Q: What is the target?

A: A DUF2384 domain-containing protein from Alginatibacterium sediminis, possibly just one domain of it. The binder is a nanobody, numbered sequentially along its chain. All structures and effects on binding here are computed, not measured.

Q: The target sequence is MSTLPGAEQEQRKMVIAGFKAVNKIMFNWGCSKPQIQSILAIPEDVYSEFISNADSIALNSEQIERLSHILNIHRALRLKFYNQENVSGFMSLENHNPPFEGHKPLDFISGGSLADLSNVASWLDVNPSEYLA

The starting nanobody is QVQLVESGGGLVQPGGSLRLSCAASGSASYIYYMGWYRQAPGEQRESVASMVYTSRTNYADSVKGRFTISRDNAKNTVALQMNSLKPEDTAVYYCHASDILNDDIGDYWGQGTQVTVSS

This is the structural model for those sequences.
């Protein structure tokens, strides 16, 4: 089923929608374009193609996994905070709880490591009460 | 837009097993997260197990090795296989999902299903 043209087209629509959402989320966190590219592992030319034709973007499985981590971080924040300023601000504010220990959560993922991104997403997903702003 | 219906809760002896199921229905939105939370009386609701649309799973430390989450994409259904159940697993279990529809993101909860582990 996943190899049929209809199923492949539906998966592409999901990836496009996810990328559009993630790009908006990351801008709201205060990410620069280079930071978005590094965190999502998306080359500059691929990112520029999205800006000119968002419906044509194609991502590999690792890039799609990175999208899912951003979506999951944002979801976890929405469960914790009912105030959009806190949802957007958490990533850019110093946080003294483990694992952040005085650093911004955004600093932890800005190096482009999939493992660091995955760890932050997991920590927020299972331990939302430990990440007070 | 999305409706979640849980099933499979009940009463079981310590060491027993239960399988919870959650079916998602609704408009043509893209569900990117499905998972299970639980809440015991007087406690905060806590994450138990989850899947994101890349099939990445995540588990609370207290259930690792005993619980397994799985997803049937054809039916848009998530299941939680709970083995080696303990009295401390007693709680109301809630299905949770998040979707994207156009530029909007939505969060949805089921009404919950009771799991009681008792001799």
């Amino acid at each position: 089923m996943s190899t049929l043209p209809g199923a492949e087209q539906e998966q592409r629509k999901m990836v496009i929608a996810g990328f559009k959402a993630v790009n908006k989320i990351m801008f709201n966190w205060g990410c620069s374009k280079p930071q978005i590219q590094s965190i999502l592992a998306i080359p500059e030319d691929v990112y520029s193609e999205f800006i000119s034709n968002a419906d044509s973007i194609a991502l590999n499985s690792e890039q799609i996994e990175r999208l899912s981590h951003i979506l999951n971080i944002h979801r976890a924040l929405r469960l914790k905070f009912y105030n959009q300023e806190n949802v957007s601000g958490f990533m850019s504010l110093e946080n003294h709880n483990p694992p952040f220990e005085g650093h911004k959560p955004l600093d932890f993922i800005s190096g482009g490591s999939l493992a660091d991104l995955s760890n932050v997403a997991s920590w927020l997903d299972v331990n939302p009460s430990e990440y007070l702003a | 837009q999305v409706q979640l219906v849980e099933s499979g809760g009940g009463l079981v002896q310590p060491g027993g097993s239960l399988r919870l199921s959650c079916a998602a229905s609704g408009s043509a939105s893209y569900i990117y997260y499905m998972g299970w939370y639980r809440q015991a009386p007087g406690e905060q609701r806590e994450s138990v197990a989850s899947m994101v649309y890349t099939s990445r799973t995540n588990y609370a430390d207290s259930v690792k090795g005993r619980f397994t989450i799985s997803r049937d994409n054809a039916k848009n259904t998530v299941a939680l296989q709970m083995n080696s159940l303990k009295p401390e697993d007693t709680a109301v279990y809630y299905c949770h999902a998040s979707d994207i529809l156009n530029d909007d993101i939505g969060d949805y909860w089921g009404q919950g299903t009771q799991v009681t582990v008792s001799s």

Where do they meet?

A: On a helical surface, where the target's nonpolar Met14, Leu71 and Leu79 lie among charged Glu65, Arg75, Arg78 and Asp125.

Q: Binder Tyr33, in CDR1, rests against target Asn72 and Arg75. What happens with arginine in place of Tyr33?

A: Computed binding goes down. The arginine forms a salt bridge with target Asp125 but sits close to Arg75, and repulsion between the positive charges may outweigh the gain.

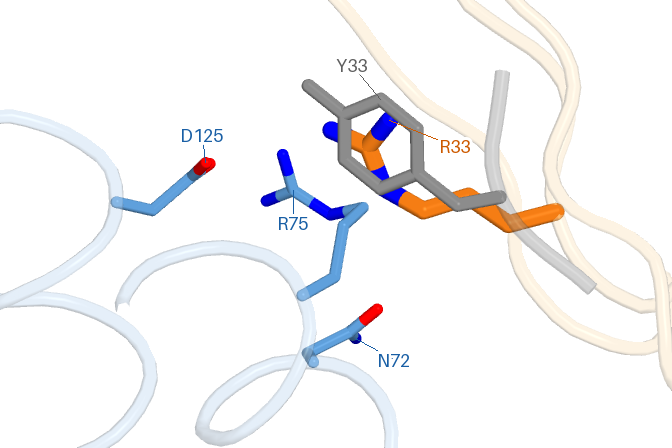
Arginine in place of Tyr33 near target Asn72, Arg75 and Asp125, with the old side chain gray, the new one orange and target residues blue. Only one of the repeated predictions is pictured each time, with dashes for its possible hydrogen bonds; some don't hold up in repeat predictions, and the text doesn't count them.

Q: Ser98, in CDR3, also touches target Arg75. What about glutamate in place of Ser98?

A: The predicted effect is strongly negative, and no reliable pose emerges. The charge should suit arginine, so the longer side chain may simply lack room.

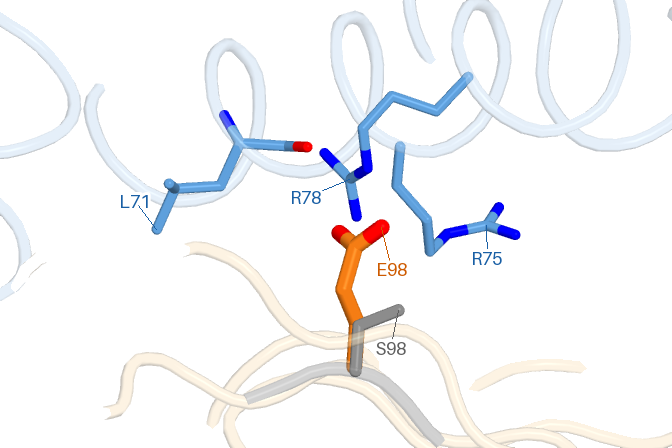
Glutamate in place of Ser98, overlaid on the earlier pose, with target Leu71, Arg75 and Arg78.

Q: And lysine in place of Tyr33, with aspartate in place of Tyr53, a CDR2 residue contacting target Met14 and Leu71?

A: Computed binding falls sharply, leaving the pose uncertain. Lysine could repel target Arg75, and aspartate is poorly suited to a nonpolar patch. Either could be responsible.

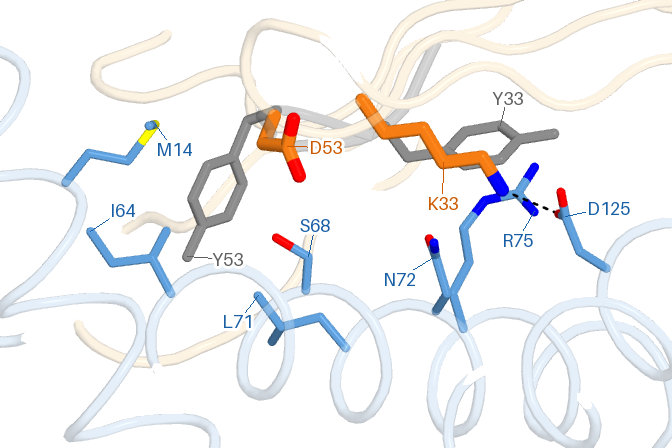
Lysine in place of Tyr33 and aspartate in place of Tyr53, with target Met14, Leu71 and Arg75.

Q: Ile105 lies against target Arg78. How does glutamate in place of Ile105 fare alongside tryptophan in place of Tyr33?

A: The predicted effect is very negative. Glutamate pairs with target Arg78 and hydrogen-bonds to His74, while tryptophan meets His74 and Arg75. But the binder shifts, perhaps to accommodate the larger ring, and its Tyr30 leaves target Met14 and Ala17.

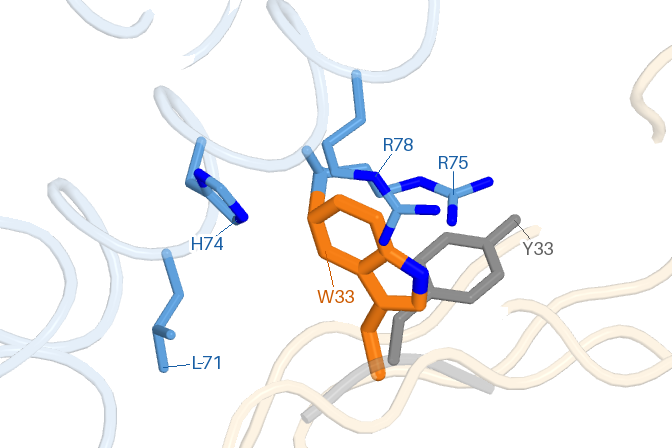
Tryptophan in place of Tyr33, with the old binder overlaid on the new pose, near target His74 and Arg75.

Q: Tyr30 covers target Lys13, Met14 and Ala17. What about glycine in place of Tyr30, plus arginine in place of Tyr33?

A: Computed binding drops steeply. Glycine makes no lasting contact, and arginine hydrogen-bonds to target Asn72 but again neighbors Arg75. Binder Asp107 also loses its salt bridge to target Arg78. Since the arginine alone costs less, Tyr30's packing probably matters.

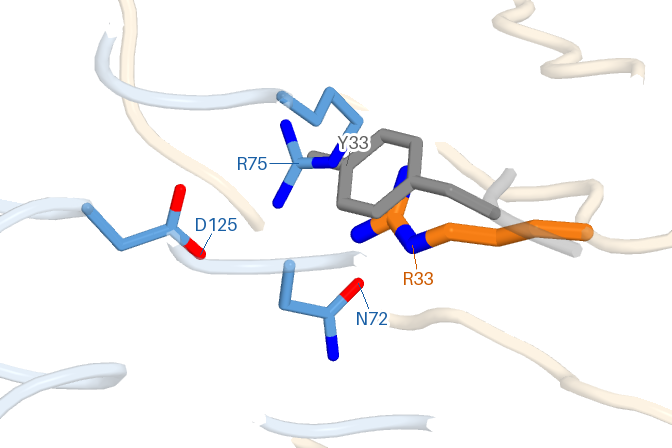
Arginine in place of Tyr33, with target Asn72, Arg75 and Asp125.

Q: Tyr32 touches target Leu71 and hydrogen-bonds to Arg78. Suppose we put isoleucine in place of Tyr32 and isoleucine in place of Tyr53?

A: The predicted effect is about neutral. Ile32 keeps target Leu71 without the hydrogen bond, and Ile53 reaches Met14, Ile64, Leu67 and Leu71. Nonpolar side chains seem acceptable at both positions, but the starting sequence remains the working design.

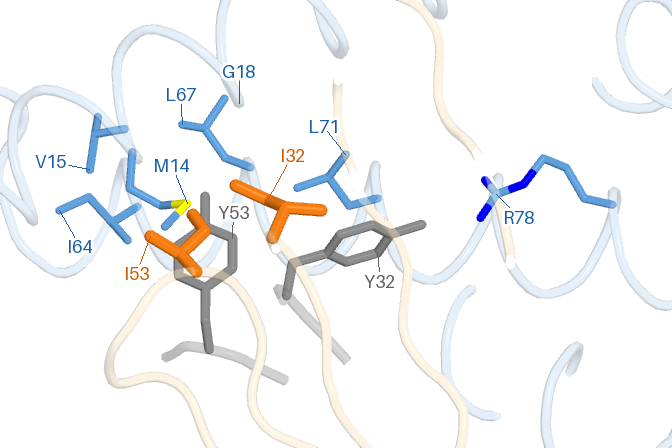
Isoleucine in place of Tyr53 and of Tyr32, with target Met14, Ile64, Leu67, Leu71 and Arg78.

Q: What does lysine in place of Ser98 do beside target Arg75?

A: Computed binding goes far down, with no dependable pose. Repulsion is plausible, but glutamate's similar result suggests size as a shared cause.

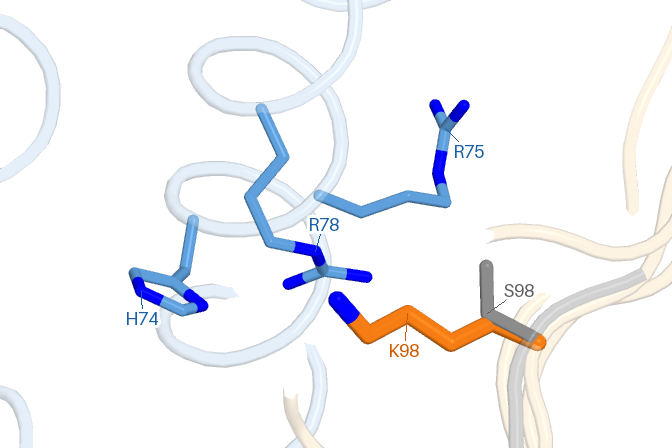
Lysine in place of Ser98, overlaid on the earlier pose, with target His74, Arg75 and Arg78.

Q: And arginine in place of Tyr33, near target Arg75, with arginine in place of Tyr53, near Met14 and Leu71?

A: A strongly negative effect is predicted, and the binder's placement is unclear. The loss exceeds that from Arg33 alone, suggesting that charge at binder position 53 suits the nonpolar patch poorly.

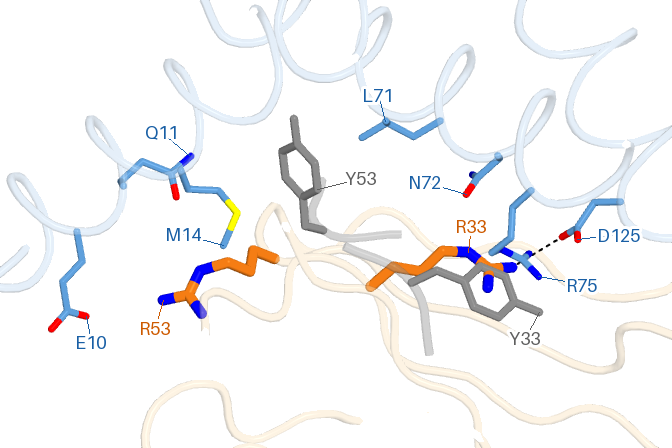
Arginine in place of Tyr53 and of Tyr33, with target Met14, Leu71, Arg75 and Asp125.

Q: Arg56 forms a salt bridge with target Glu65 and touches His69. What about serine in place of Arg56, with aspartate in place of Ser98?

A: Here computed binding goes down. Ser56 has no stable partner, while Asp98 touches target Arg75 without forming a salt bridge. Losing the Glu65 pairing may contribute, though the two mutations cannot be separated.

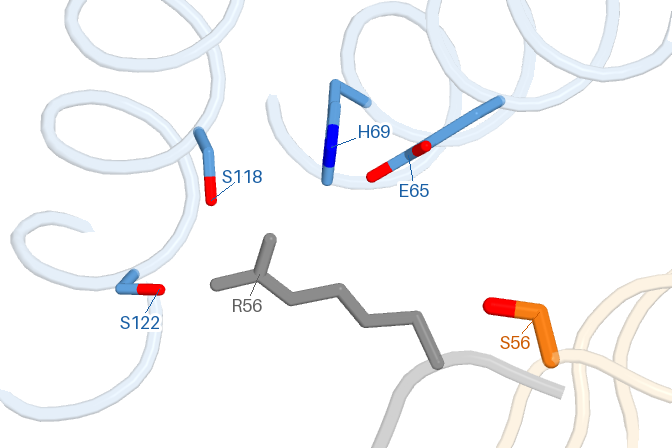
Serine in place of Arg56, with target Glu65, His69, Ser118 and Ser122.

Q: How does isoleucine in place of Ser98 fare against target Arg75?

A: The predicted effect is strongly negative, with no trustworthy pose. Acidic, basic and nonpolar replacements have each done this, which points to limited space.

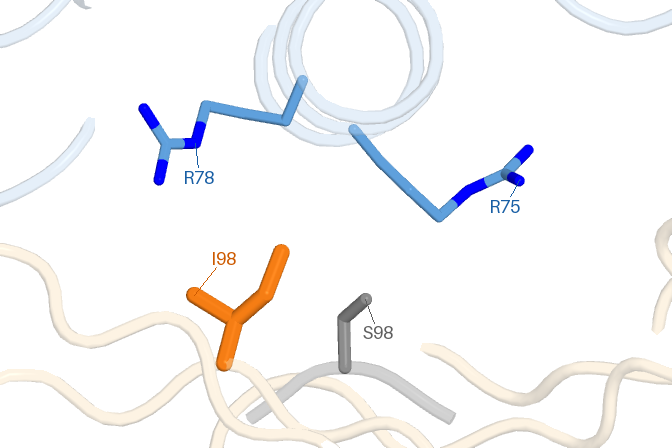
Isoleucine in place of Ser98, with target Arg75 and Arg78.

Q: Asp103 only grazes target Lys24. What happens with glutamate in place of Asp103 and glycine in place of Tyr33?

A: Computed binding hardly changes, so neither is kept. Glu103 reaches target Lys20, Gly33 scarcely meets Arg75, and binder Ser98 gains hydrogen bonds to target Arg75 and Arg78. The ring at position 33 seems dispensable, at least in this combination.

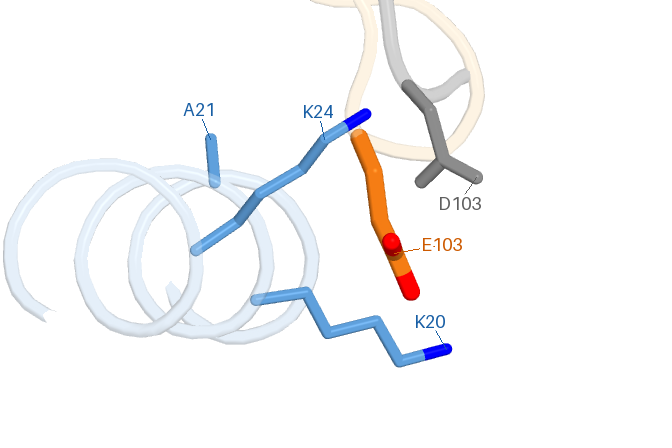
Glutamate in place of Asp103, with target Lys20, Ala21 and Lys24.

Q: Ala28, in CDR1, has no consistent target contact. What about threonine in place of Ala28?

A: Computed binding goes up, and this variant becomes the working design. Threonine makes no steady contact either. Binder Tyr32 gains target Met14, and binder Tyr53 leaves target Leu71. The loop may settle differently, but the contacts do not explain the gain.

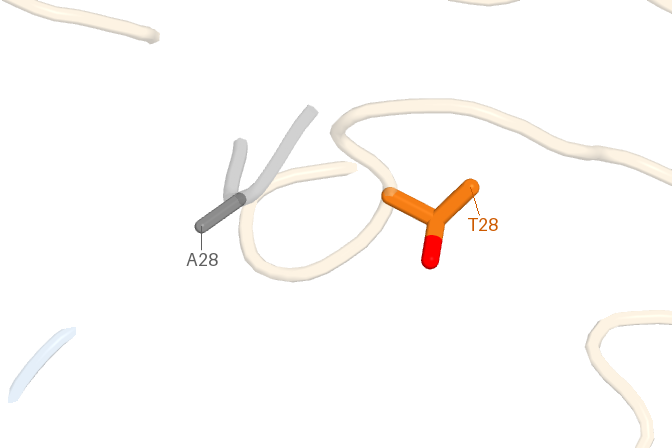
Threonine in place of Ala28, with the old binder overlaid on the new pose and no target residue close enough to draw.

Q: Tyr53 now touches target Gln11, Met14 and Ile64, hydrogen-bonding to the Gln11 backbone. What about phenylalanine in place of Tyr53, with valine in place of Ile105, beside target Arg78?

A: The predicted effect is positive, and both carry forward. Phe53 nestles among target Met14, Ile64, Leu67, Ser68 and Leu71, while Val105 keeps Arg78. A ring without a hydroxyl may fit this largely nonpolar patch better, though neither mutation appears alone.

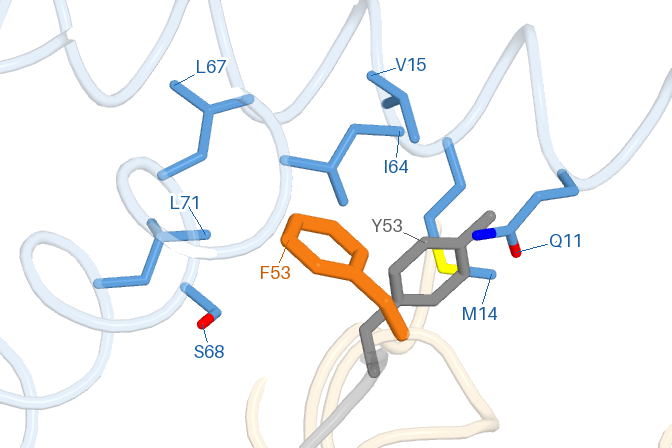
Phenylalanine in place of Tyr53, with target Gln11, Met14, Ile64, Leu67 and Leu71.

Q: Tyr32 still contacts target Leu71 and Arg78, and Val52 touches target Ser68. What about phenylalanine in place of Tyr32 and threonine in place of Val52?

A: Computed binding rises, and both join the working design. Phe32 gives up the hydrogen bond to target Arg78 but spans Leu71, Asn72 and Arg75, while Thr52 only brushes Ser68 and Asn72. Binder Ser47 and Ser50 gain hydrogen bonds to target Asp125, and binder Thr54 to target Glu65. Together the mutations may seat the binder better.

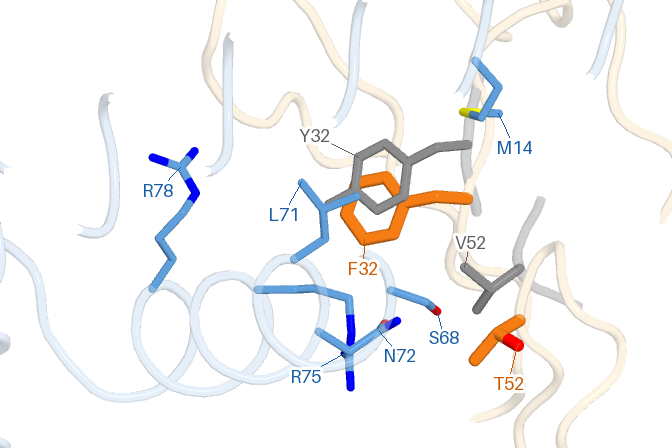
Phenylalanine in place of Tyr32 and threonine in place of Val52, with target Ser68, Leu71, Asn72, Arg75 and Arg78.

Q: Asp103 lightly contacts target Lys20, Ala21 and Lys24. And leucine in place of Asp103?

A: The predicted effect is essentially nil, so aspartate stays. Leucine lies along both target lysines, and the indifference to charge suggests this position contributes little.

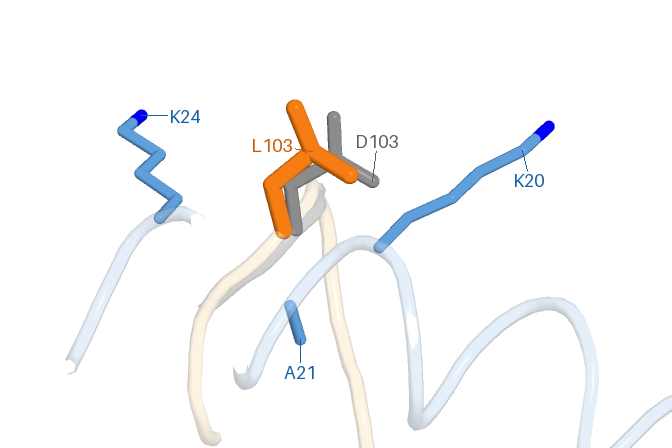
Leucine in place of Asp103, with target Lys20, Ala21 and Lys24.

Q: Ser29 just reaches target Met14, and Tyr59 skims target Val126. What about isoleucine in place of Ser29 and glycine in place of Tyr59?

A: Computed binding goes sharply down. The binder adopts a different pose, and neither new residue keeps a target contact. Such light original contacts hardly explain the loss, so the mutations may disturb the binder's own shape.

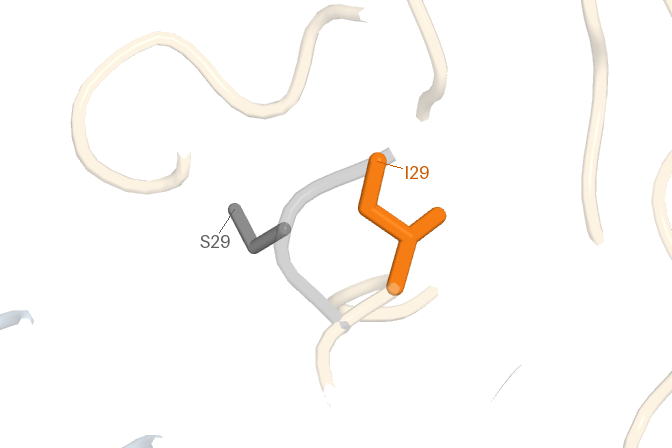
Isoleucine in place of Ser29, with no target residue close enough to draw.

Q: Which design comes out best?

A: The one carrying Thr28, Phe32, Thr52, Phe53 and Val105. Its computed binding is far above the start's, and its interface is predicted with confidence.

Its sequence is QVQLVESGGGLVQPGGSLRLSCAASGSTSYIFYMGWYRQAPGEQRESVASMTFTSRTNYADSVKGRFTISRDNAKNTVALQMNSLKPEDTAVYYCHASDILNDDVGDYWGQGTQVTVSS

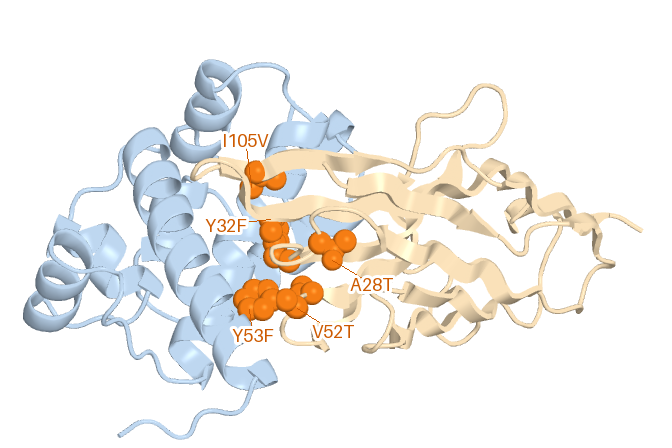
The final complex, with the target pale blue, the binder pale orange and side chains that differ from the start as orange spheres.

Q: What does this target want from a binder?

A: The predictions favor nonpolar packing bordered by polar partners. Binder Tyr30, Phe32, Phe53 and Ile100 together cover target Met14, Ala17, Ile64 and Leu71, while binder Tyr37, His96 and Trp109 cover target Leu79. Around these, binder Arg56 pairs with target Glu65 and binder Asp107 with target Arg78, against which binder Val105 also rests. Small polar side chains at binder positions 47, 50 and 58 hydrogen-bond to target Asp125.

The models favor keeping a small serine at binder position 98 and avoiding positive charge at 33, both beside target Arg75. With less certainty, since these mutations come in pairs, they disfavor charge at 53, tryptophan at 33, and trimming away Tyr30 or Arg56.